The surface covered by this binder combined an exposed strand edge, a hydrophobic patch on the adjoining strands and loop, and a neighbouring helix, with arginines and glutamates around them. It belonged to a bacterial ferrous iron transporter FeoA-like domain-containing protein. Every structure and binding outcome described here was predicted by computation, and none was measured.

Target sequence: MTASTLATSPLNTTARITDLKGDKVIVSRLREIGFVRGEEVQVRGRAPFGEPILVEIRGAVVALRKTEALCVQL

Starting minibinder, 71 residues: PLRMFEEAARVFRADGLDAEVSRQPEYGLPQVVLRSPDGPSLVIRIHDPERAGMTPEDIQFMKDFFRRENQ

Predicted starting complex, target first:
Amino acid sequence: MTASTLATSPLNTTARITDLKGDKVIVSRLREIGFVRGEEVQVRGRAPFGEPILVEIRGAVVALRKTEALCVQL
Amino acid sequence: PLRMFEEAARVFRADGLDAEVSRQPEYGLPQVVLRSPDGPSLVIRIHDPERAGMTPEDIQFMKDFFRRENQ
């Protein structure tokens, strides 16, 4: 199953970031912490209500809110 | 701001986790790092100031994830 954003990506499935879209402040912060086009990411966990979403990127696990994960296009 | 990261770390520590505020080596941004006595450290990067005082549910979810990763 191919997901369109990190918010819906299956657990433990490696995906590549194609773009960041959405609120400019959120997008800028995601870039600062390493979410950029071409990076491989993997959702490692998702809380029952959809957030926080735990994302592995560059060897670290980053906790994202659903609104942030929605900005990360796959 | 750094104050919100210190508050989050304090909440984690009060709940028994080994938490530290530090700066990311790549970009210098603040982060909270959770460490395990028996396994690899996991970096939880909290970068949204409005969410620095995580809910009890968020904390429990992260504790369960952290424990699972260290078993």

Each design was built on the best one so far, called the reference, and compared with it. Target residues are labelled as such, and all other residues belong to the binder.

The first design carried D58L in the second helix, where the aspartate rested against target P52. It was predicted to bind worse, and no reliable bound arrangement emerged. Leucine might seem a natural partner for proline, so the aspartate probably supplied something beyond packing.

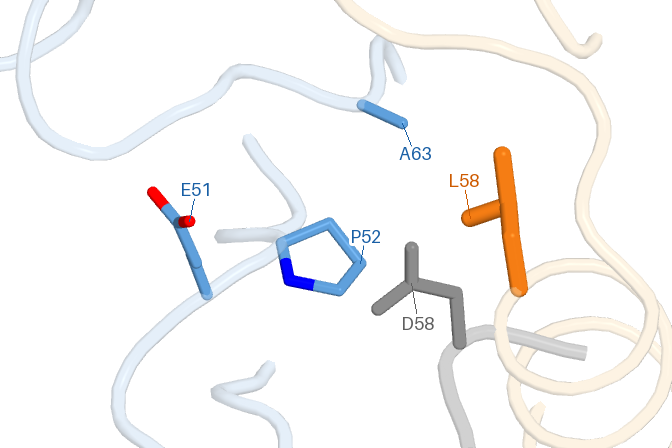
D58L near target E51, P52 and A63, with the old side chain in gray, the new one in orange and target residues in blue. Throughout, dashed lines are the polar contacts of just the one model drawn; the text goes by what most predictions agree on, which may be fewer bonds.

Next came D48L, R51L and F65L together. D48 lay near the similarly charged target E68, R51 touched the similarly charged target R65, and F65 in the second helix lay against target R44 and L54. Predicted affinity fell sharply, and the binder's placement became uncertain. Any relief of charge repulsion was apparently outweighed, though this design alone could not show by what.

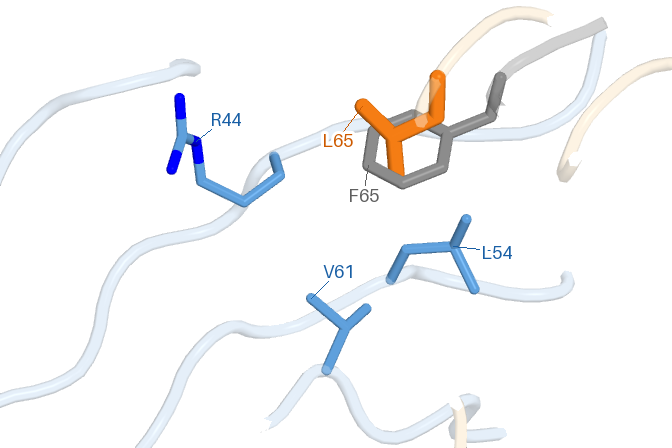
F65L beside target R44, L54 and V61.

F65L was then made alone, replacing the ring that met target R44 and L54. The design was far inferior by the score and gave no dependable pose, so this mutation was enough for a large loss. Leucine is hydrophobic but probably lacked the reach and flat face to cover both target side chains.

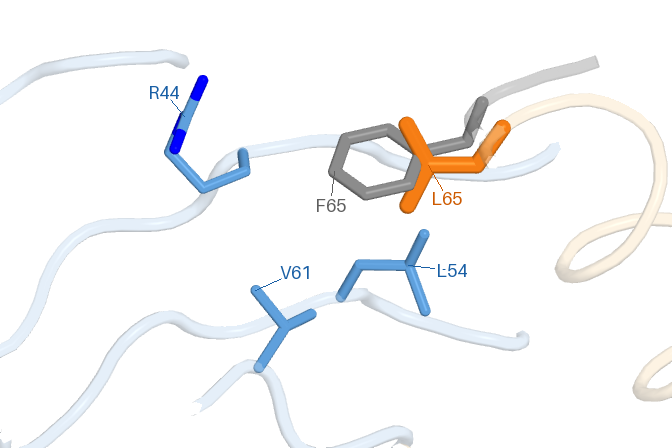
F65L laid onto the earlier design's pose, with target R44, L54 and V61.

In the third strand, R45H replaced an arginine that leaned on target V62. Predicted binding was about the same, and the starting design remained the reference. Histidine kept that contact and reached target I33, while V43 added a backbone hydrogen bond to target A63. Among other shifts, H47 left target I33 and R51 stopped packing against target R65, so gains and losses may have cancelled.

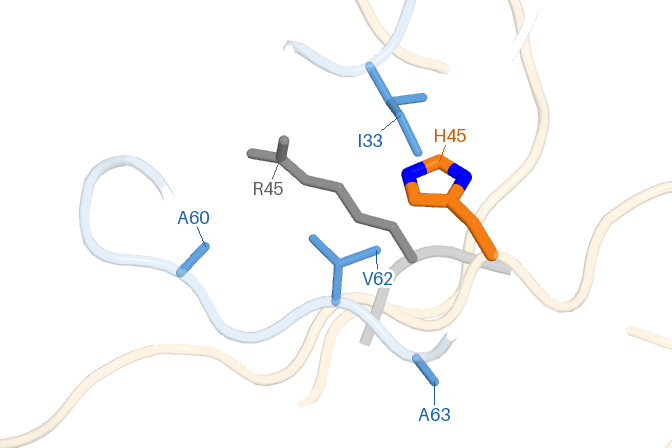
R45H among target I33, A60, V62 and A63.

P49L changed a loop proline that only grazed target R29. Predicted affinity hardly moved. The leucine settled against target V25 and R29, and F65 reached target V61, but the added packing brought no clear benefit and the mutation was left behind.

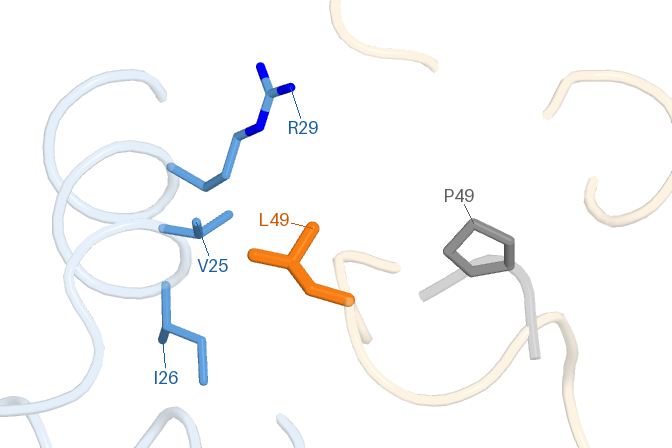
P49L with target V25, I26 and R29, the old binder laid onto the new pose.

Another design combined Y27Q, D48E and E69K. The loop residue Y27 covered target E32 and I33, D48 sat near target E68, and E69 in the second helix formed a salt bridge with target R44. The set was predicted to destabilize the complex, and its contacts could not be read reliably. Losing the aromatic ring or facing an arginine with lysine could each have been costly, but neither was isolated.

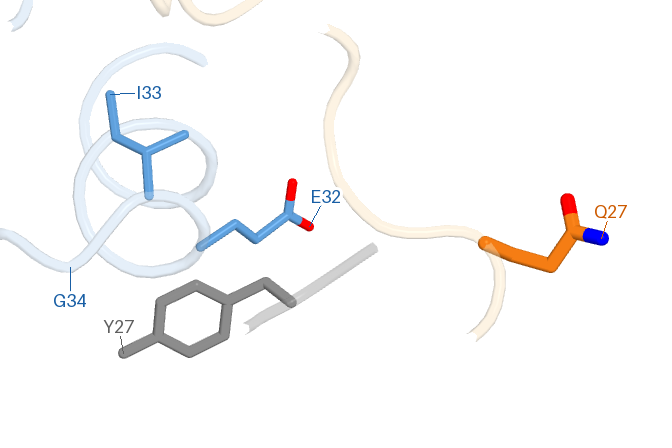
Y27Q laid onto the earlier design's pose, near target E32, I33 and G34.

V43S, R51K and F61R were also tried as a group. V43 in the third strand paired its backbone with target V61, R51 touched target R65, and F61 in the second helix nestled among target G45, R46, A47, P52 and L54. The design was predicted to bind far worse, with no convincing pose. Placing a charge on that largely nonpolar patch was a plausible cause, though the three effects were mixed.

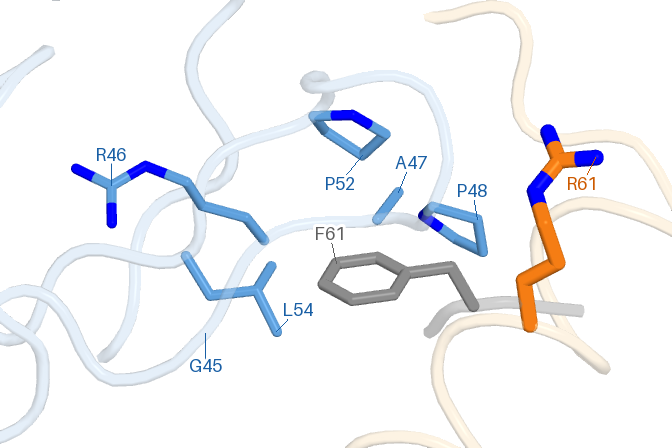
F61R with target G45, R46, A47, P48, P52 and L54.

V43S by itself altered the strand residue whose backbone bonded to target V61. Predicted affinity rose, and this design became the reference. The serine only brushed target V61, while R45 now made backbone hydrogen bonds with target V61 and A63 and rested on target A60. A small polar residue may have let the strands pair more favorably further along. The result also pointed to F61R or R51K as the source of the preceding loss.

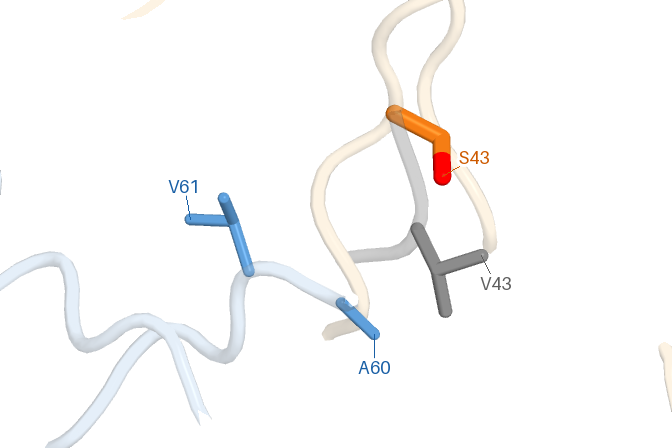
V43S next to target A60 and V61.

With S43 in place, D48N neutralized a loop aspartate that now formed a salt bridge with target R65 while still lying near target E68. The design was level with the reference by the score and was not adopted. Asparagine made a backbone hydrogen bond to target R65 and a hydrogen bond to target E68. Giving up an attraction along with a repulsion seemed an even trade.

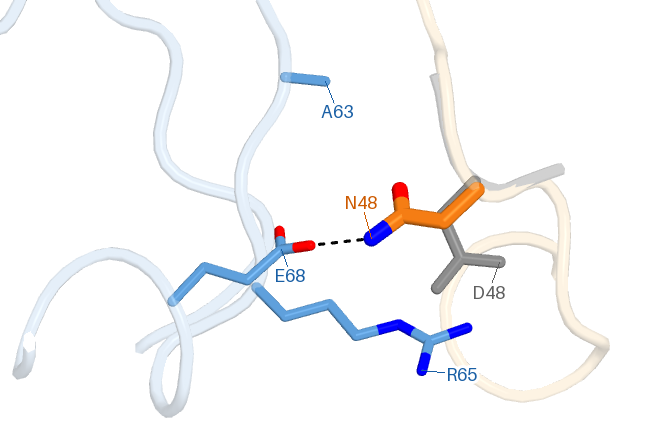
D48N alongside target A63, R65 and E68.

R45K shortened the residue that rested on target A60 and paired with target V61 and A63. Predicted binding held steady, and the reference was kept. Lysine preserved all of these contacts, as was reasonable for a similar side chain at a position bonded through its backbone.

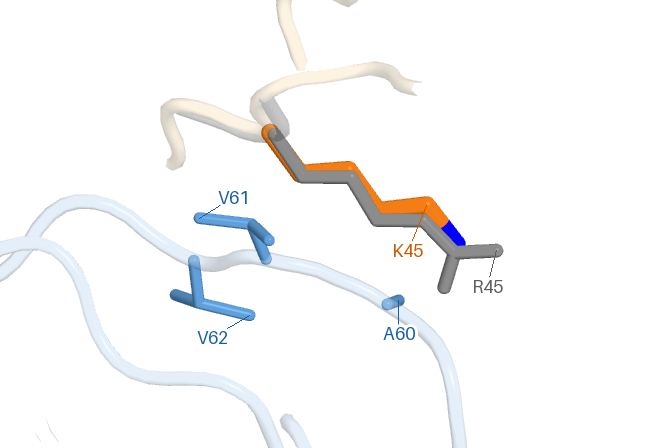
R45K opposite target A60, V61 and V62.

S43T, R45K and D48N were then combined. S43 skimmed target V61, R45 paired with the target strand, and D48 lay by target R65 and E68. There was no appreciable change in predicted affinity. Threonine made as little contact as serine, lysine maintained the pairing, and asparagine only lightly touched its target neighbours. A new hydrogen bond from Q24 to the backbone of target E32 did not lift the design above the reference.

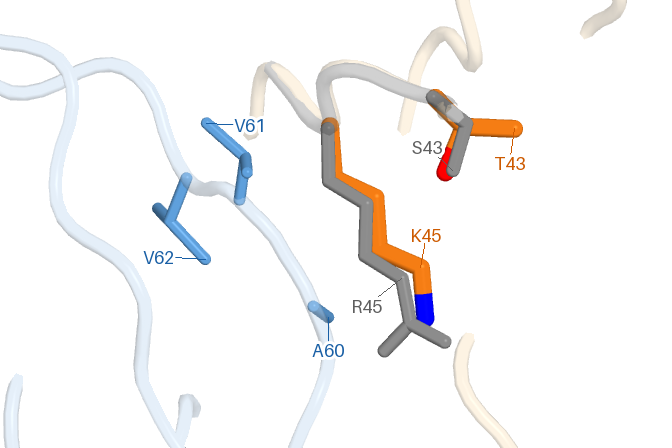
R45K and S43T along target A60, V61 and V62.

F61I replaced the ring seated among target G45, R46, A47, P52 and L54. It was predicted to destabilize the complex severely, and the binder could not be placed with confidence. Hydrophobicity alone appeared insufficient here, since a shorter, branched side chain probably could not cover the patch as phenylalanine did.

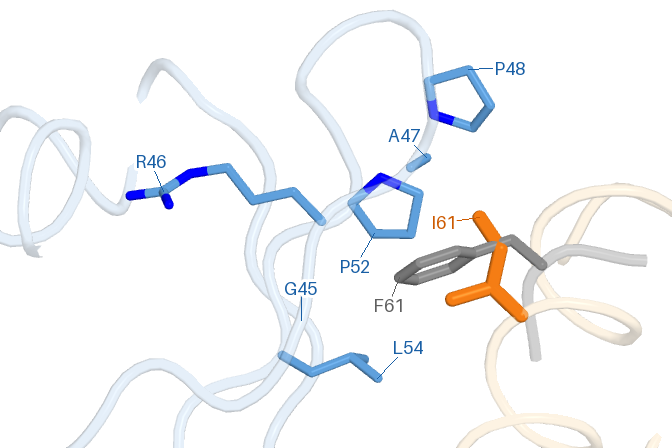
F61I with target G45, R46, A47, P48, P52 and L54.

The next design carried L29R, I44V and R51V. L29 in the second strand touched target E32, I44 in the third lay against target L54 and V61, and R51 met target R65 through packing and a backbone hydrogen bond. It was predicted to bind about as well as the reference, which stayed. Salt bridges formed from binder R29 to target E32 and from E50 to target R65, and V51 contacted target L64 and R65. Possibly offsetting these gains, the new arginine approached the target's own R29, V44 fell short of target L54, and D58 left target P52.

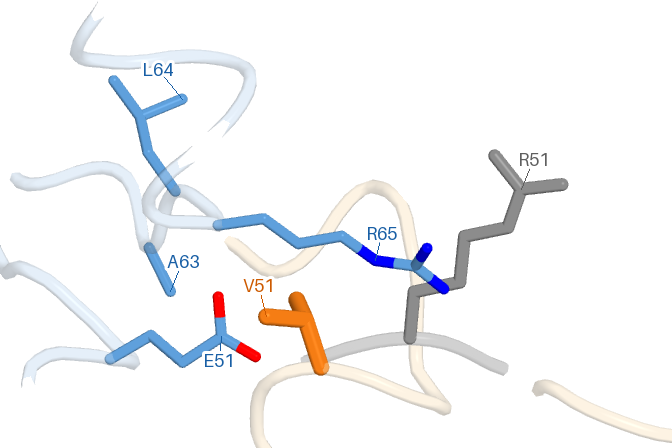
R51V near target E51, A63, L64 and R65.

H47F, D48S and E69I changed a loop histidine lying on target I33 and the two acids that formed salt bridges with target R65 and R44, respectively. Predicted affinity dropped steeply, leaving no trustworthy pose. Removing both bridges may have mattered, but the larger ring at position 47 could also have contributed.

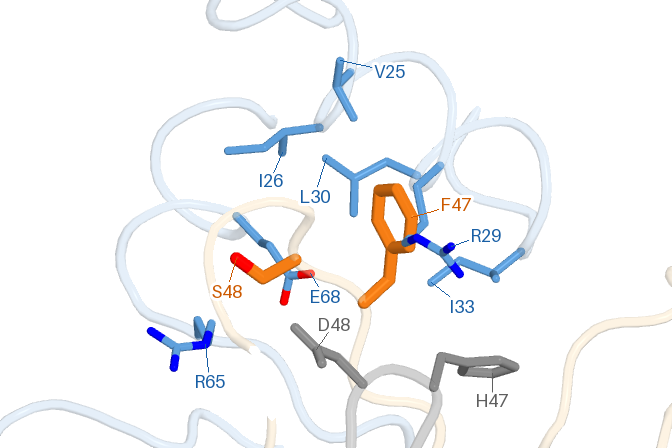
H47F and D48S laid onto the earlier design's pose, with target residues including R29, I33, R65 and E68.

R45E reversed the charge of the strand residue that touched target A60 and bonded to target V61 and A63. The result was inferior by the score. Those backbone bonds survived and S43 gained one to target V61, but the packing against target A60 disappeared. Since histidine and lysine had been tolerated, negative charge was the likely difficulty, although no specific repulsion was seen.

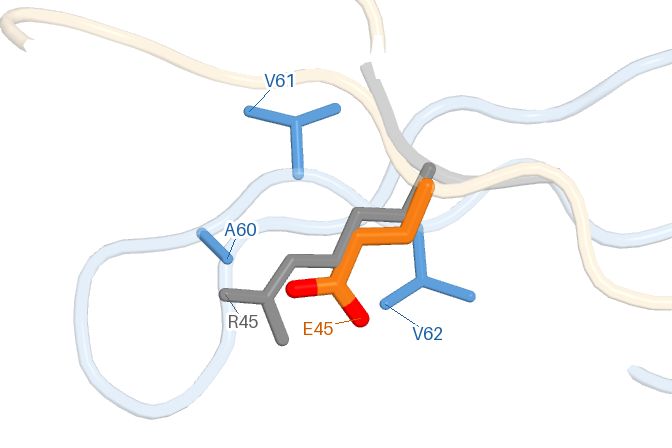
R45E opposite target A60, V61 and V62.

F65S put a small polar residue in place of the ring covering target R44 and L54. This design was predicted to bind much worse and had no well-defined pose. Together with F65L, it suggested that the site needed a large aromatic surface.

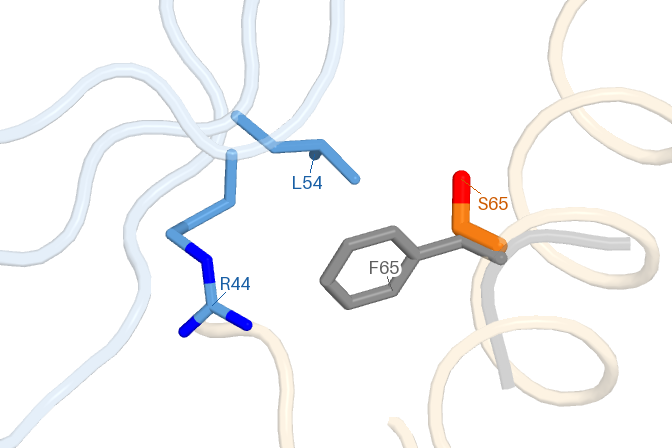
F65S beside target R44 and L54.

D58Q exchanged the aspartate against target P52 for a longer, neutral amide. Predicted affinity fell a long way. Glutamine still touched target P52, so the contacts did not explain the loss. As leucine had also been unfavorable, the short acidic side chain may have supported the binder's own helix or its charge balance.

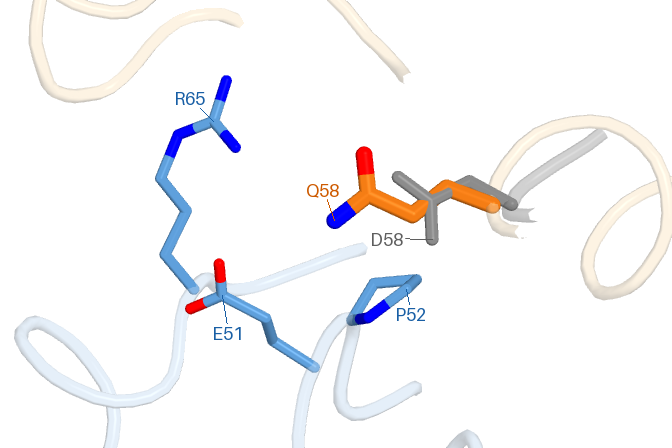
D58Q near target E51, P52 and R65.

G39D was introduced with R45K and D48N. G39 sat in a loop without lasting target contact, R45 paired with target V61 and A63, and D48 bridged to target R65 near target E68. The combination was predicted to stabilize the complex and became the reference. D39 made no persistent contact, K45 kept the pairing, and N48 grazed target R29, R65 and E68. Elsewhere, Q24 bonded to the backbone of target E32 and F65 reached target V61. The earlier neutral results for R45K and D48N suggested an indirect role for G39D, but it was never tested alone.

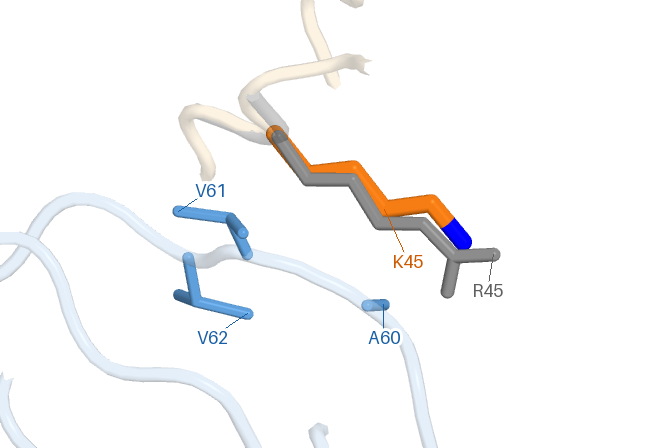
R45K with target A60, V61 and V62.

On that reference, M54P changed another loop residue with no consistent target contact. The design was superior by the score and was kept. Proline also stayed off the target, but N48 and P49 gained backbone hydrogen bonds to target R65. Meanwhile E50 approached the similarly charged target E51, and D58 lost contact with target P52. Proline restricts the backbone and may have held the loop in a shape suited to target R65.

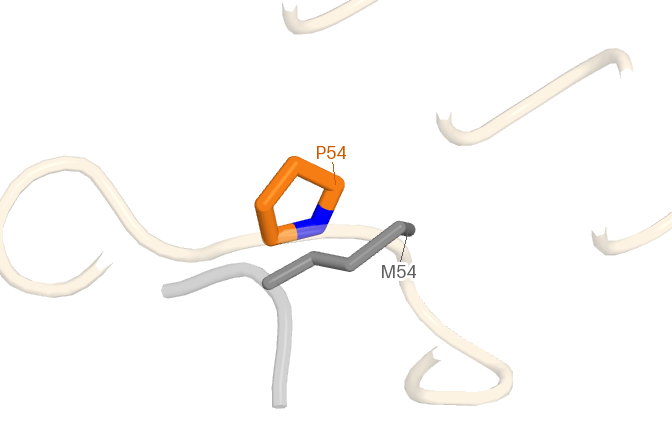
M54P, with no target residue close enough to be drawn.

This was the best design overall, carrying G39D, V43S, R45K, D48N and M54P. It was predicted to bind far better than the start, and its interface was modelled with confidence.

Final sequence: PLRMFEEAARVFRADGLDAEVSRQPEYGLPQVVLRSPDDPSLSIKIHNPERAGPTPEDIQFMKDFFRRENQ

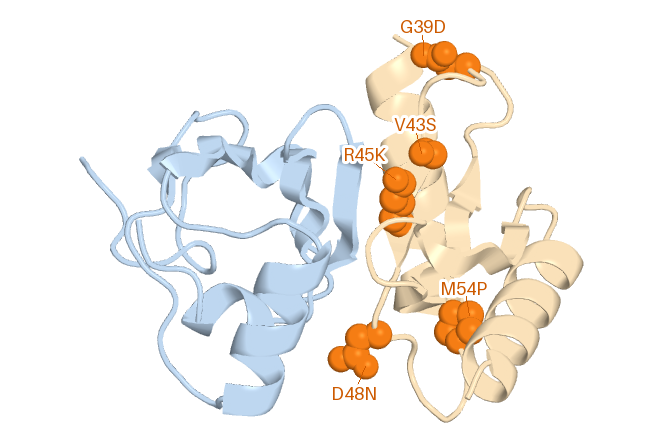
The whole final complex, with the target in pale blue, the binder in pale orange and side chains that differ from the start as orange spheres.

For this target, the predictions favored two aromatic anchors on one helix, with F61 on the patch around target A47, P52 and L54, and F65 across target R44, L54 and V61. They also favored backbone pairing from position 45 to target V61 and A63, with arginine or lysine there and a small polar residue at 43. Around this core, the best design placed I44 on target L54, Q24 and Y27 at target E32, H47 on target I33 and E69 against target R44, though their separate contributions were not established. Its loop residues 48 to 50 offered polar partners to target R65, apparently helped by proline at 54.

The predictions disfavored nonaromatic replacements for either phenylalanine, even hydrophobic ones, as well as glutamate at 45 and leucine or glutamine in place of D58. Both combinations that removed E69 also lost ground. Extra peripheral contacts did not reliably help, and the predicted gains came with mutations that touched the target little or preserved existing contacts, probably by adjusting how the binder presented its strand and loop.